Client: My target is toxin RelG: MPPAYRVVSTSHFARDYRTLIKRNPQVIPLIEAMIEALRQDPYNRTKQHRIKKLKGLKVGEGQWRIALGDYRIRYDIVGREVVLYTCKLRREAYRR

My starting antibody Fv, numbered sequentially along its heavy (H:) and light (L:) chains, is: VH: EVQLVESGGGLVQPGGSLRLSCAASGFTFSSYPMSWVRQAPGKGLEWVATINNNGGSTYYLDSVKGRFTISRDSSKNTLYLQMNSLRAEDTAVYYCAPLTSSGFIYWGQGTLVTVSS VL: DIQMTQSPSSLSASVGDRVTITCKASQNIYFNLAWYQQKPGKAPKTLIYLASILFTGVPSRFSGSGSGTDFTLTISSLQPEDFATYFCLQASSYPLTFGQGTKVEIK

Structure prediction before any mutation:
């Protein structure tokens, strides 16, 4: 089997996650389900995930987005690493 | 209330087999990868195996690969570890735990496996 | 494989002391580190995940800090129930790896 991607968290992602958990602890299984999908298939080669590559962004800015329910994670893929940048509600993912 | 109850441990001779079970409740079992972590008497913690949330991927500590098989049954909220060709160094308390991106959030009480002549 | 090295392996302290335990990763693991507490004969208990987020029900005297390769668990004022062994874990890549543990004993 091909090796899983290494999934790592930035400080911004950690803060976002803490904020979501403080608001609603039930978020944990949803966020972790998205992370597990990224560990296996961050390019969405199976086409089984709500993943998009976002236009007008550079590596380091979270070029990719995965969605589950009302939640979105922004990430980049660098070699065999997935770097998580943000973790927000759908409405909040489009705000600054 | 989250509960994880391991069972199936016992005394077995080298080369023998055991099957461990972990009954889970109080959380959405099917949402998490599940792991076995072991601890030899007086020693530290050692990850043994993980199965992803849908059962499609498994990962093993090198020293148990080919001898141990992790599996899950989501209809019964149960995690399993089939241990074959047991060796003295497999003697440990075996813990069951759901895995997150930064580690284990809940732990079972453990079940003791002793491999001795 | 990523090795996790804890320091010290053991320490003696008195109730009320500030206790600091460090964990070093052999590779950059960003913020993907957890801390556990274990008492003799008991299962580990989750203290901290993502380096600094306290798990539900964990007293505020516990804190975690650090990123990259260097991480710290701090107990601001040691209590009698805090005498235990502490472990760090990286779960960013397989194989998942624990530090060797730090035993905190009463002086």
């Amino acid at each position: 089997m091909p090796p899983a991607y290494r999934v790592v968290s930035t400080s911004h992602f950690a803060r976002d996650y803490r904020t979501l958990i403080k608001r609603n602890p039930q978020v944990i299984p949803l966020i972790e389900a998205m992370i597990e999908a990224l560990r296996q298939d961050p390019y969405n080669r199976t086409k089984q995930h709500r993943i998009k590559k976002l236009k007008g962004l550079k590596v380091g800015e979270g070029q990719w987005r995965i969605a589950l329910g009302d939640y979105r994670i922004r990430y980049d893929i660098v070699g065999r690493e997935v770097v998580l940048y943000t973790c927000k509600l759908r409405r909040e993912a489009y705000r600054r | 209330e989250v509960q994880l109850v391991e069972s199936g441990g016992g005394l077995v001779q080298p080369g023998g087999s055991l099957r461990l079970s972990c009954a889970a409740s109080g959380f959405t079992f099917s949402s998490y990868p599940m792991s076995w972590v072991r601890q030899a008497p007086g020693k530290g913690l050692e990850w043994v195996a993980t199965i992803n949330n849908n059962g499609g991927s498994t990962y093993y500590l090198d020293s148990v690969k080919g001898r141990f098989t992790i599996s899950r049954d989501s209809s019964k909220n149960t995690l399993y570890l089939q241990m074959n060709s047991l060796r003295a160094e497999d003697t440990a308390v075996y813990y069951c735990a759901p895995l997150t991106s930064s580690g284990f959030i809940y732990w079972g009480q453990g079940t003791l496996v002793t491999v001795s002549s | 494989d990523i090795q996790m090295t804890q320091s010290p392996s053991s320490l003696s302290a008195s109730v009320g002391d500030r206790v600091t335990i460090t964990c070093k990763a052999s590779q950059n693991i960003y913020f993907n580190l957890a801390w556990y507490q274990q008492k003799p004969g008991k299962a580990p208990k989750t203290l901290i995940y993502l380096a600094s987020i306290l798990f539900t029900g964990v007293p505020s005297r516990f804190s975690g800090s650090g990123s990259g390769t260097d991480f710290t668990l701090t107990i601001s004022s040691l209590q009698p129930e805090d005498f235990a062994t502490y472990f760090c874990l990286q779960a960013s890549s397989y194989p998942l790896t624990f530090g060797q543990g730090t035993k905190v004993e009463i002086k």

Consultant: Every structure and outcome here is a computed prediction, not a measurement.

Client: I need a binder at least as good as the baseline, my starting design. Does H:p.Ser57Asn with H:p.Ile105Leu and L:p.Ala91Gly clear that bar?

Consultant: Yes, it is predicted to match it. In CDR-H2, H:Asn57 gives up serine's hydrogen bond to target Gln40. The other positions hardly reach RelG, while L:Asn32 gains a bond to the target's Val7 backbone, perhaps compensating. The baseline stays.

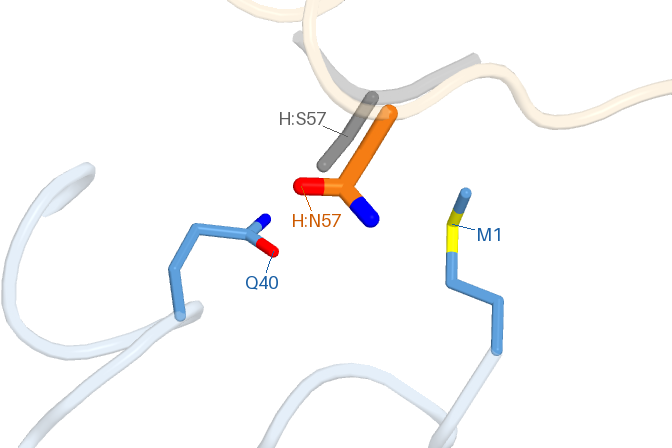
H:p.Ser57Asn near target Met1 and Gln40, with the old side chain gray, the new orange and the target blue. Only one of the repeated predictions is pictured each time, with dashes for its possible hydrogen bonds; only those that persist from model to model count as bonds in the text.

Client: Does L:p.Ile29Leu with L:p.Asn32Leu weaken or strengthen binding?

Consultant: It weakens predicted binding. In CDR-L1, L:Asn32 hydrogen-bonds to target Ser9 and its backbone. Leucine still packs there but cannot make those bonds, the likely cost. L:29 only grazes target Arg6 either way.

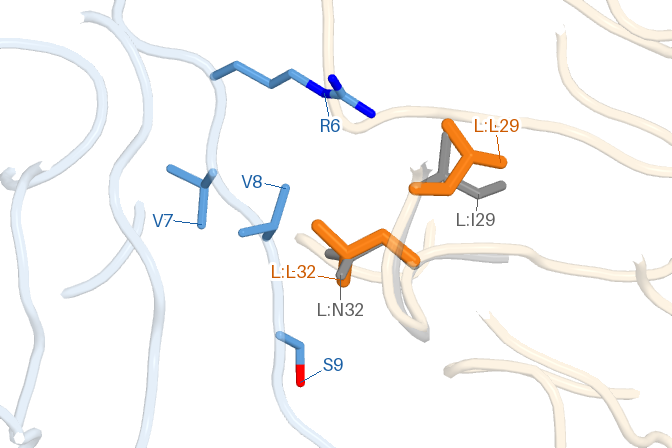
L:p.Asn32Leu and L:p.Ile29Leu beside target Arg6 through Ser9.

Client: Is L:p.Phe31Glu with L:p.Ile53Tyr and L:p.Ser92Ile favourable or unfavourable?

Consultant: Strongly unfavourable in the prediction, with no reliable pose. In the baseline, L:Phe31 rests on target Thr10 and Ser11, L:Ile53 on Arg18, and L:Ser92 in CDR-L3 hydrogen-bonds to Arg6. Losing that ring or hydroxyl could matter, but the effects are inseparable.

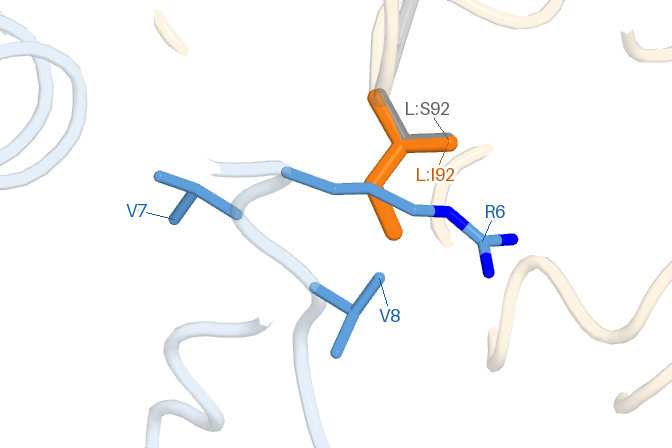
L:p.Ser92Ile laid onto the baseline pose, near target Arg6, Val7 and Val8.

Client: Give a verdict on L:p.Phe31Tyr, L:p.Asn32Thr and L:p.Ile53Gln: tighter, looser or the same?

Consultant: Much looser, as modelled, and the placement is uncertain. Threonine may be too short to reproduce L:Asn32's bonds to target Ser9, though the more polar replacements at L:31 and L:53 could also contribute.

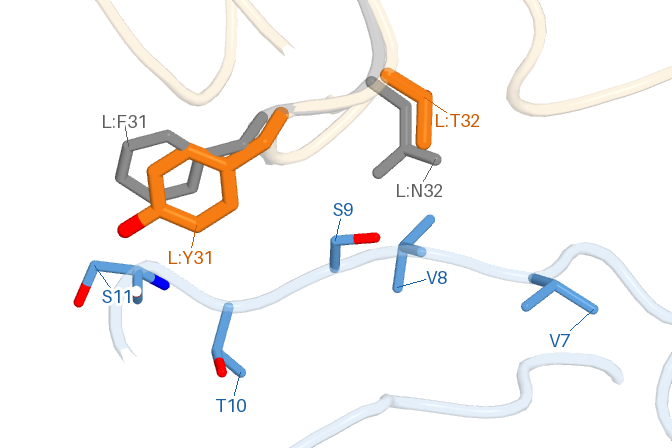
L:p.Phe31Tyr and L:p.Asn32Thr overlaid on the baseline pose, along target Val7 through Ser11.

Client: Does H:p.Asn53Asp with L:p.Ile29Tyr and L:p.Tyr49Asp at least equal the baseline?

Consultant: No, it is predicted to fall far short, without a dependable pose. Plausibly, H:Asp53 puts negative charge near target Glu36, L:Tyr29 crowds its loop, or L:Asp49 poorly replaces a framework ring that contacts target Ile21.

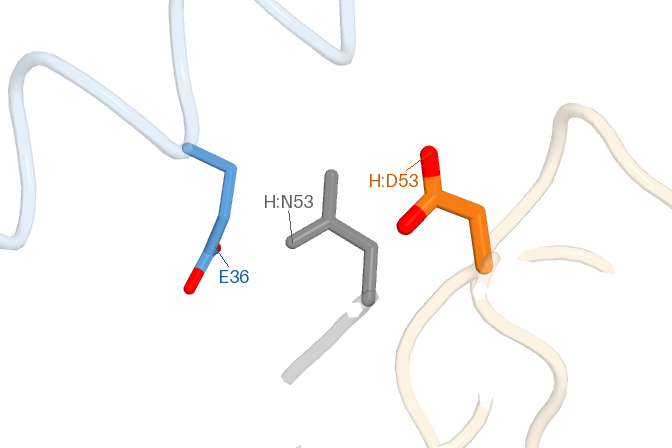
H:p.Asn53Asp near target Glu36.

Client: Do H:p.Thr100Arg, L:p.Tyr30Thr and L:p.Tyr94Gln strengthen or weaken binding?

Consultant: They greatly weaken predicted binding, leaving no trustworthy arrangement. Arginine might seem suited to target Glu32, which H:Thr100 touches, but the candidate also removes L:Tyr30's ring from target Val8 and Ser9, and L:Tyr94's from near Arg39. The cause stays unresolved.

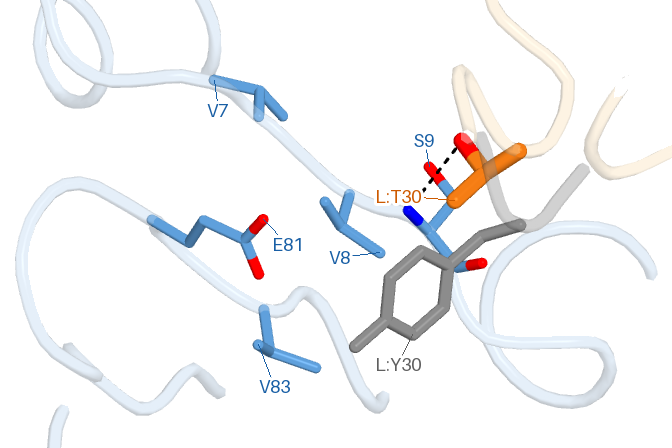
L:p.Tyr30Thr near target Val8, Ser9, Glu81 and Val83.

Client: How do H:p.Ser57Asn, H:p.Thr100Ile and H:p.Ser102Phe rate, favourable or unfavourable?

Consultant: Favourable, by prediction. In CDR-H3, H:Ser102 has no lasting contact, whereas phenylalanine nestles against target Phe13, Tyr17 and Ile35. Covering that hydrophobic patch is the likeliest gain, though it is not isolated. H:Ile100 keeps contact with target Glu32, and H:Asn57 again drops the Gln40 bond. Elsewhere, H:Ser101 gains a hydrogen bond to target Arg39, and L:Tyr30 to Glu81. This becomes the baseline.

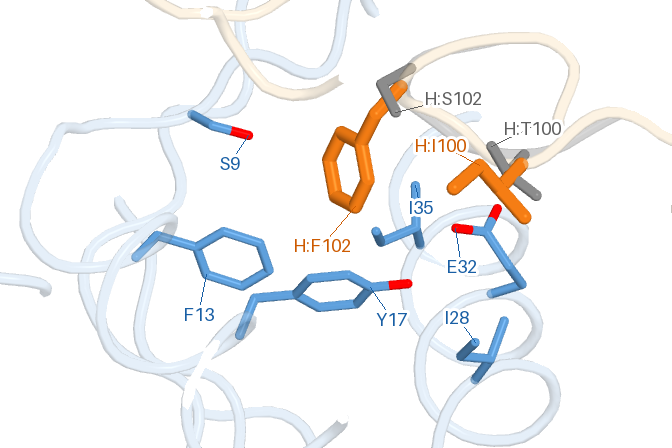
H:p.Ser102Phe and H:p.Thr100Ile among target Phe13, Tyr17, Glu32 and Ile35.

Client: Tighter, looser or the same with H:p.Tyr59Met, H:p.Ser101Asp and L:p.Ser92Gly?

Consultant: Far looser in the model, which settles on no convincing pose. Each mutation removes a hydroxyl from a hydrogen-bonding residue: H:Tyr59 bonds to target Gln40, H:Ser101 to Glu32 and Arg39, and L:Ser92 to Arg6. Aspartate may also repel Glu32.

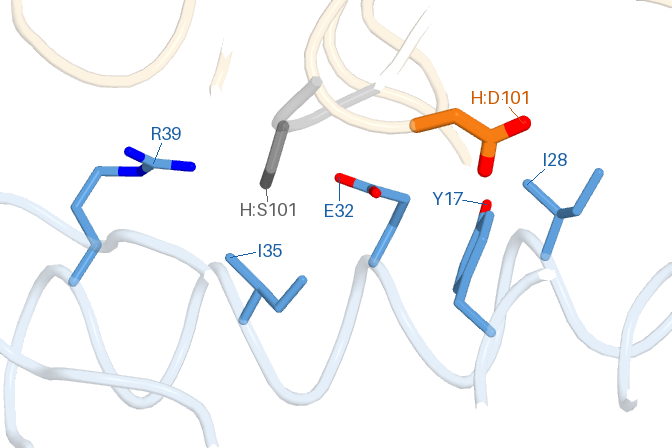
H:p.Ser101Asp placed on the baseline pose, near target Glu32, Ile35 and Arg39.

Client: Does H:p.Ser31Gly with L:p.Tyr30Ser and L:p.Tyr49Gln meet my bar?

Consultant: No, it is predicted to miss widely. L:Ser30 bonds to the target's Ser9 backbone but loses tyrosine's reach to Glu81 and Val83, and neighbouring L:Phe31 loses its backbone bond to Ser9. L:Gln49 largely abandons target Tyr17 and Ile21, while H:Gly31 only brushes Pro29. Smaller side chains probably leave too much uncovered.

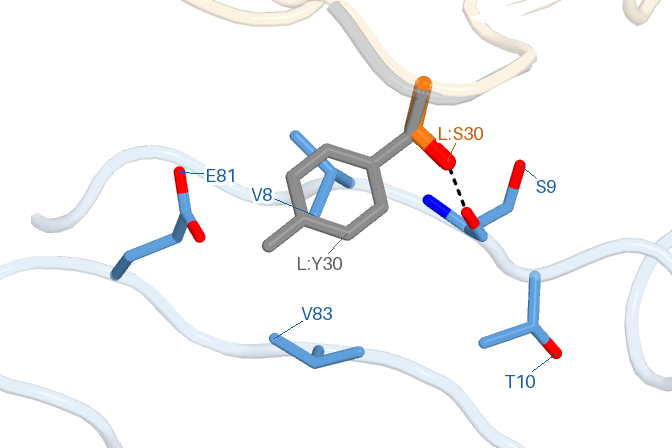
L:p.Tyr30Ser beside target Val8, Ser9, Glu81 and Val83.

Client: Does H:p.Ile105Leu with L:p.Phe31His weaken or strengthen binding?

Consultant: It strengthens predicted binding. L:His31 keeps the backbone bond to target Ser9 and the packing from Ser9 to Ser11, and adds Ala14. A polar ring may suit these hydroxyl-bearing neighbours, although L:Asn32 and L:Ser92 shed some contacts. H:105 stays off the target, but an indirect contribution is possible. Both mutations join the baseline.

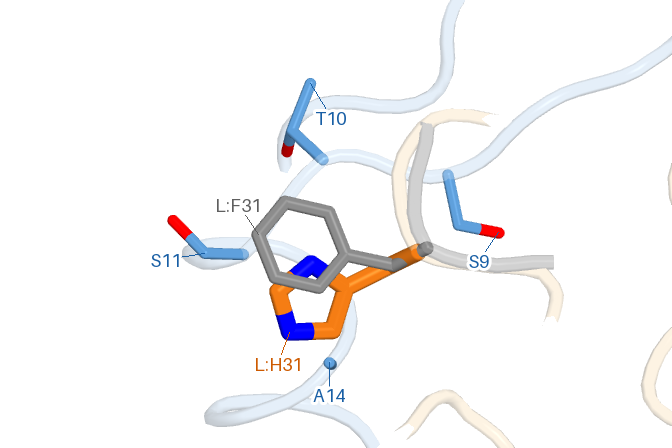
L:p.Phe31His against target Ser9, Thr10, Ser11 and Ala14.

Client: Is H:p.Tyr32Met with H:p.Ser101Tyr favourable or unfavourable?

Consultant: Highly unfavourable, as computed. H:Tyr101 reaches target Val7 and Leu84 but forfeits serine's side-chain bonds to Glu32 and Arg39, and H:Phe102 loses target Ile35. In CDR-H1, H:Met32 keeps target Pro29 but not Ile28. The added bulk apparently cannot repay those losses.

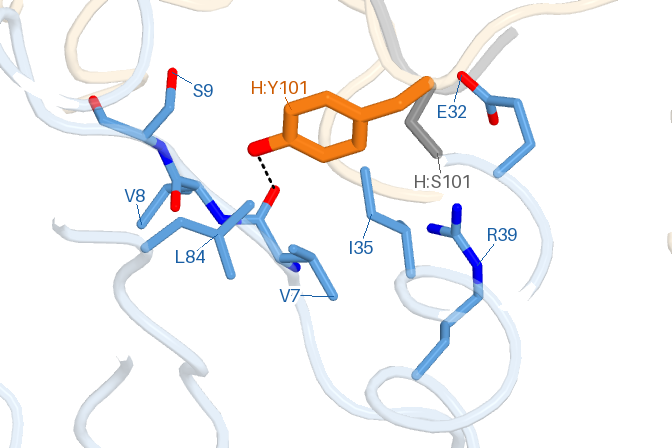
H:p.Ser101Tyr among target Val7, Glu32, Ile35, Arg39 and Leu84.

Client: What is the verdict on H:p.Asn57Gln with H:p.Tyr59Trp?

Consultant: About the same predicted binding. H:Asn57 now hydrogen-bonds to target Glu36, and the longer glutamine switches to Gln40. That may offset H:Trp59 losing tyrosine's bond to Gln40. The baseline stands.

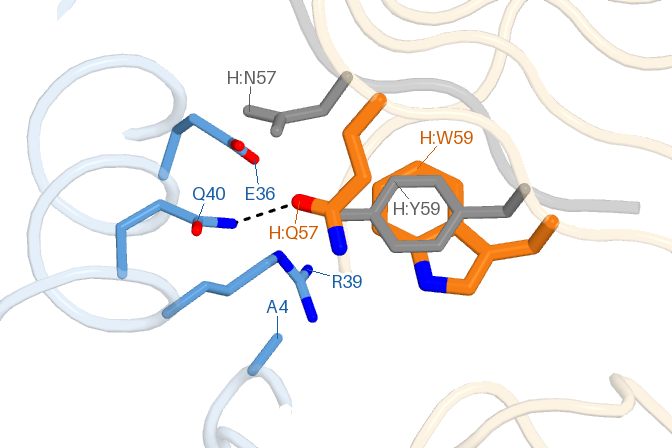
H:p.Asn57Gln and H:p.Tyr59Trp near target Glu36, Arg39 and Gln40.

Client: Is H:p.Ser31Pro with L:p.Tyr30Phe at least as good as the baseline?

Consultant: No, it is predicted to fall short. L:Phe30 still meets target Val8 but loses Val83 and, lacking a hydroxyl, the Glu81 bond. That probably outweighs new backbone bonds to the target nearby. H:Pro31 keeps contact with target Pro29, though it could strain its loop.

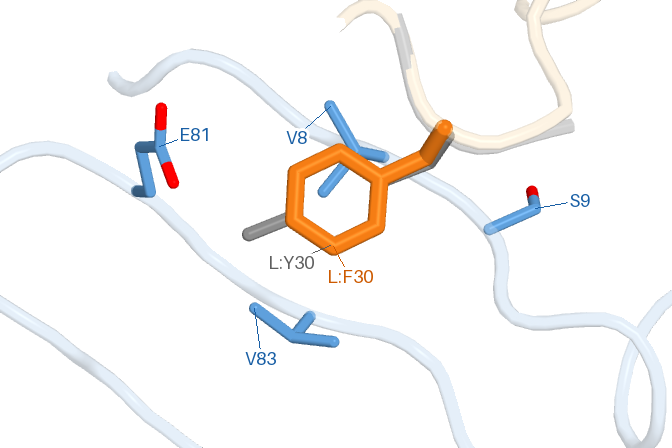
L:p.Tyr30Phe near target Val8, Glu81 and Val83.

Client: Do H:p.Asn57Gln, H:p.Ser101Val and L:p.Asn32Gln strengthen or weaken binding?

Consultant: They sharply weaken predicted binding. H:Val101 retains its backbone bond to target Glu32 but cannot make serine's side-chain bonds. L:Gln32 bonds to the target's Val7 and Ser9 backbones, yet loses the Ser9 side chain, and L:His31's backbone pairing goes. H:Gln57 gives up target Glu36 but is tolerated alongside H:Trp59, so I suspect the other two.

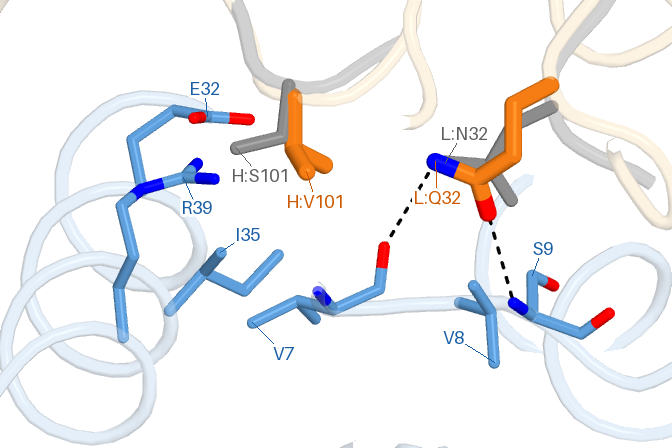
H:p.Ser101Val and L:p.Asn32Gln with target Val7, Ser9, Glu32 and Arg39.

Client: Are H:p.Leu99Ser, L:p.Ser52Asp and L:p.Ile53Leu favourable or unfavourable?

Consultant: Favourable in the prediction. In CDR-L2, L:Asp52 turns a hydrogen bond with target Arg18 into a salt bridge, and L:Leu53 extends its packing from Arg18 to Tyr17 and Ile21. Complementary charge and broader hydrophobic cover may both help. H:99 makes no persistent contact either way. All three are kept.

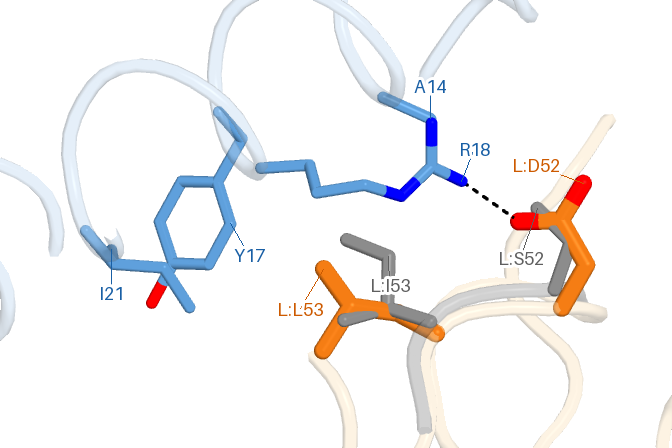
L:p.Ile53Leu and L:p.Ser52Asp beside target Tyr17, Arg18 and Ile21.

Client: Which design is best overall?

Consultant: That last candidate, predicted to bind far better than the start, with a confidently modelled interface: VH: EVQLVESGGGLVQPGGSLRLSCAASGFTFSSYPMSWVRQAPGKGLEWVATINNNGGNTYYLDSVKGRFTISRDSSKNTLYLQMNSLRAEDTAVYYCAPSISFGFLYWGQGTLVTVSS VL: DIQMTQSPSSLSASVGDRVTITCKASQNIYHNLAWYQQKPGKAPKTLIYLADLLFTGVPSRFSGSGSGTDFTLTISSLQPEDFATYFCLQASSYPLTFGQGTKVEIK

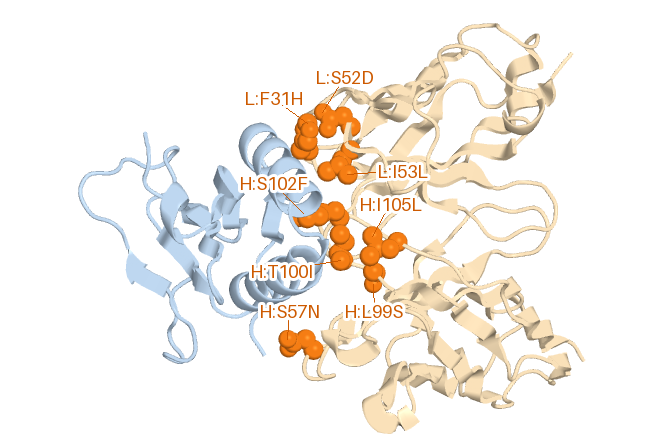
The final complex, with RelG pale blue, the binder pale orange and side chains differing from the start as orange spheres.

Client: What does RelG want from a binder?

Consultant: Allowing that mutations come in groups, the predictions favor an aromatic H:Phe102 on target Phe13, Tyr17 and Ile35, with a small hydroxyl, H:Ser101, linking Glu32 and Arg39. Along the target's Arg6 to Ser9 strand, they favor hydrogen bonding from L:Ser92, L:Asn32 and L:His31's backbone, with L:Tyr30 reaching Glu81. The helix bearing Tyr17 and Arg18 suits an acidic L:Asp52 beside hydrophobic L:Tyr49, L:Leu50 and L:Leu53. H:57 and H:59 look more tolerant, provided a polar contact to the target remains.

They argue against replacing H:Ser101 or L:Asn32, shrinking L:Tyr30 or L:Tyr49, removing L:Tyr30's hydroxyl and, more tentatively, placing acids near target Glu32 or Glu36.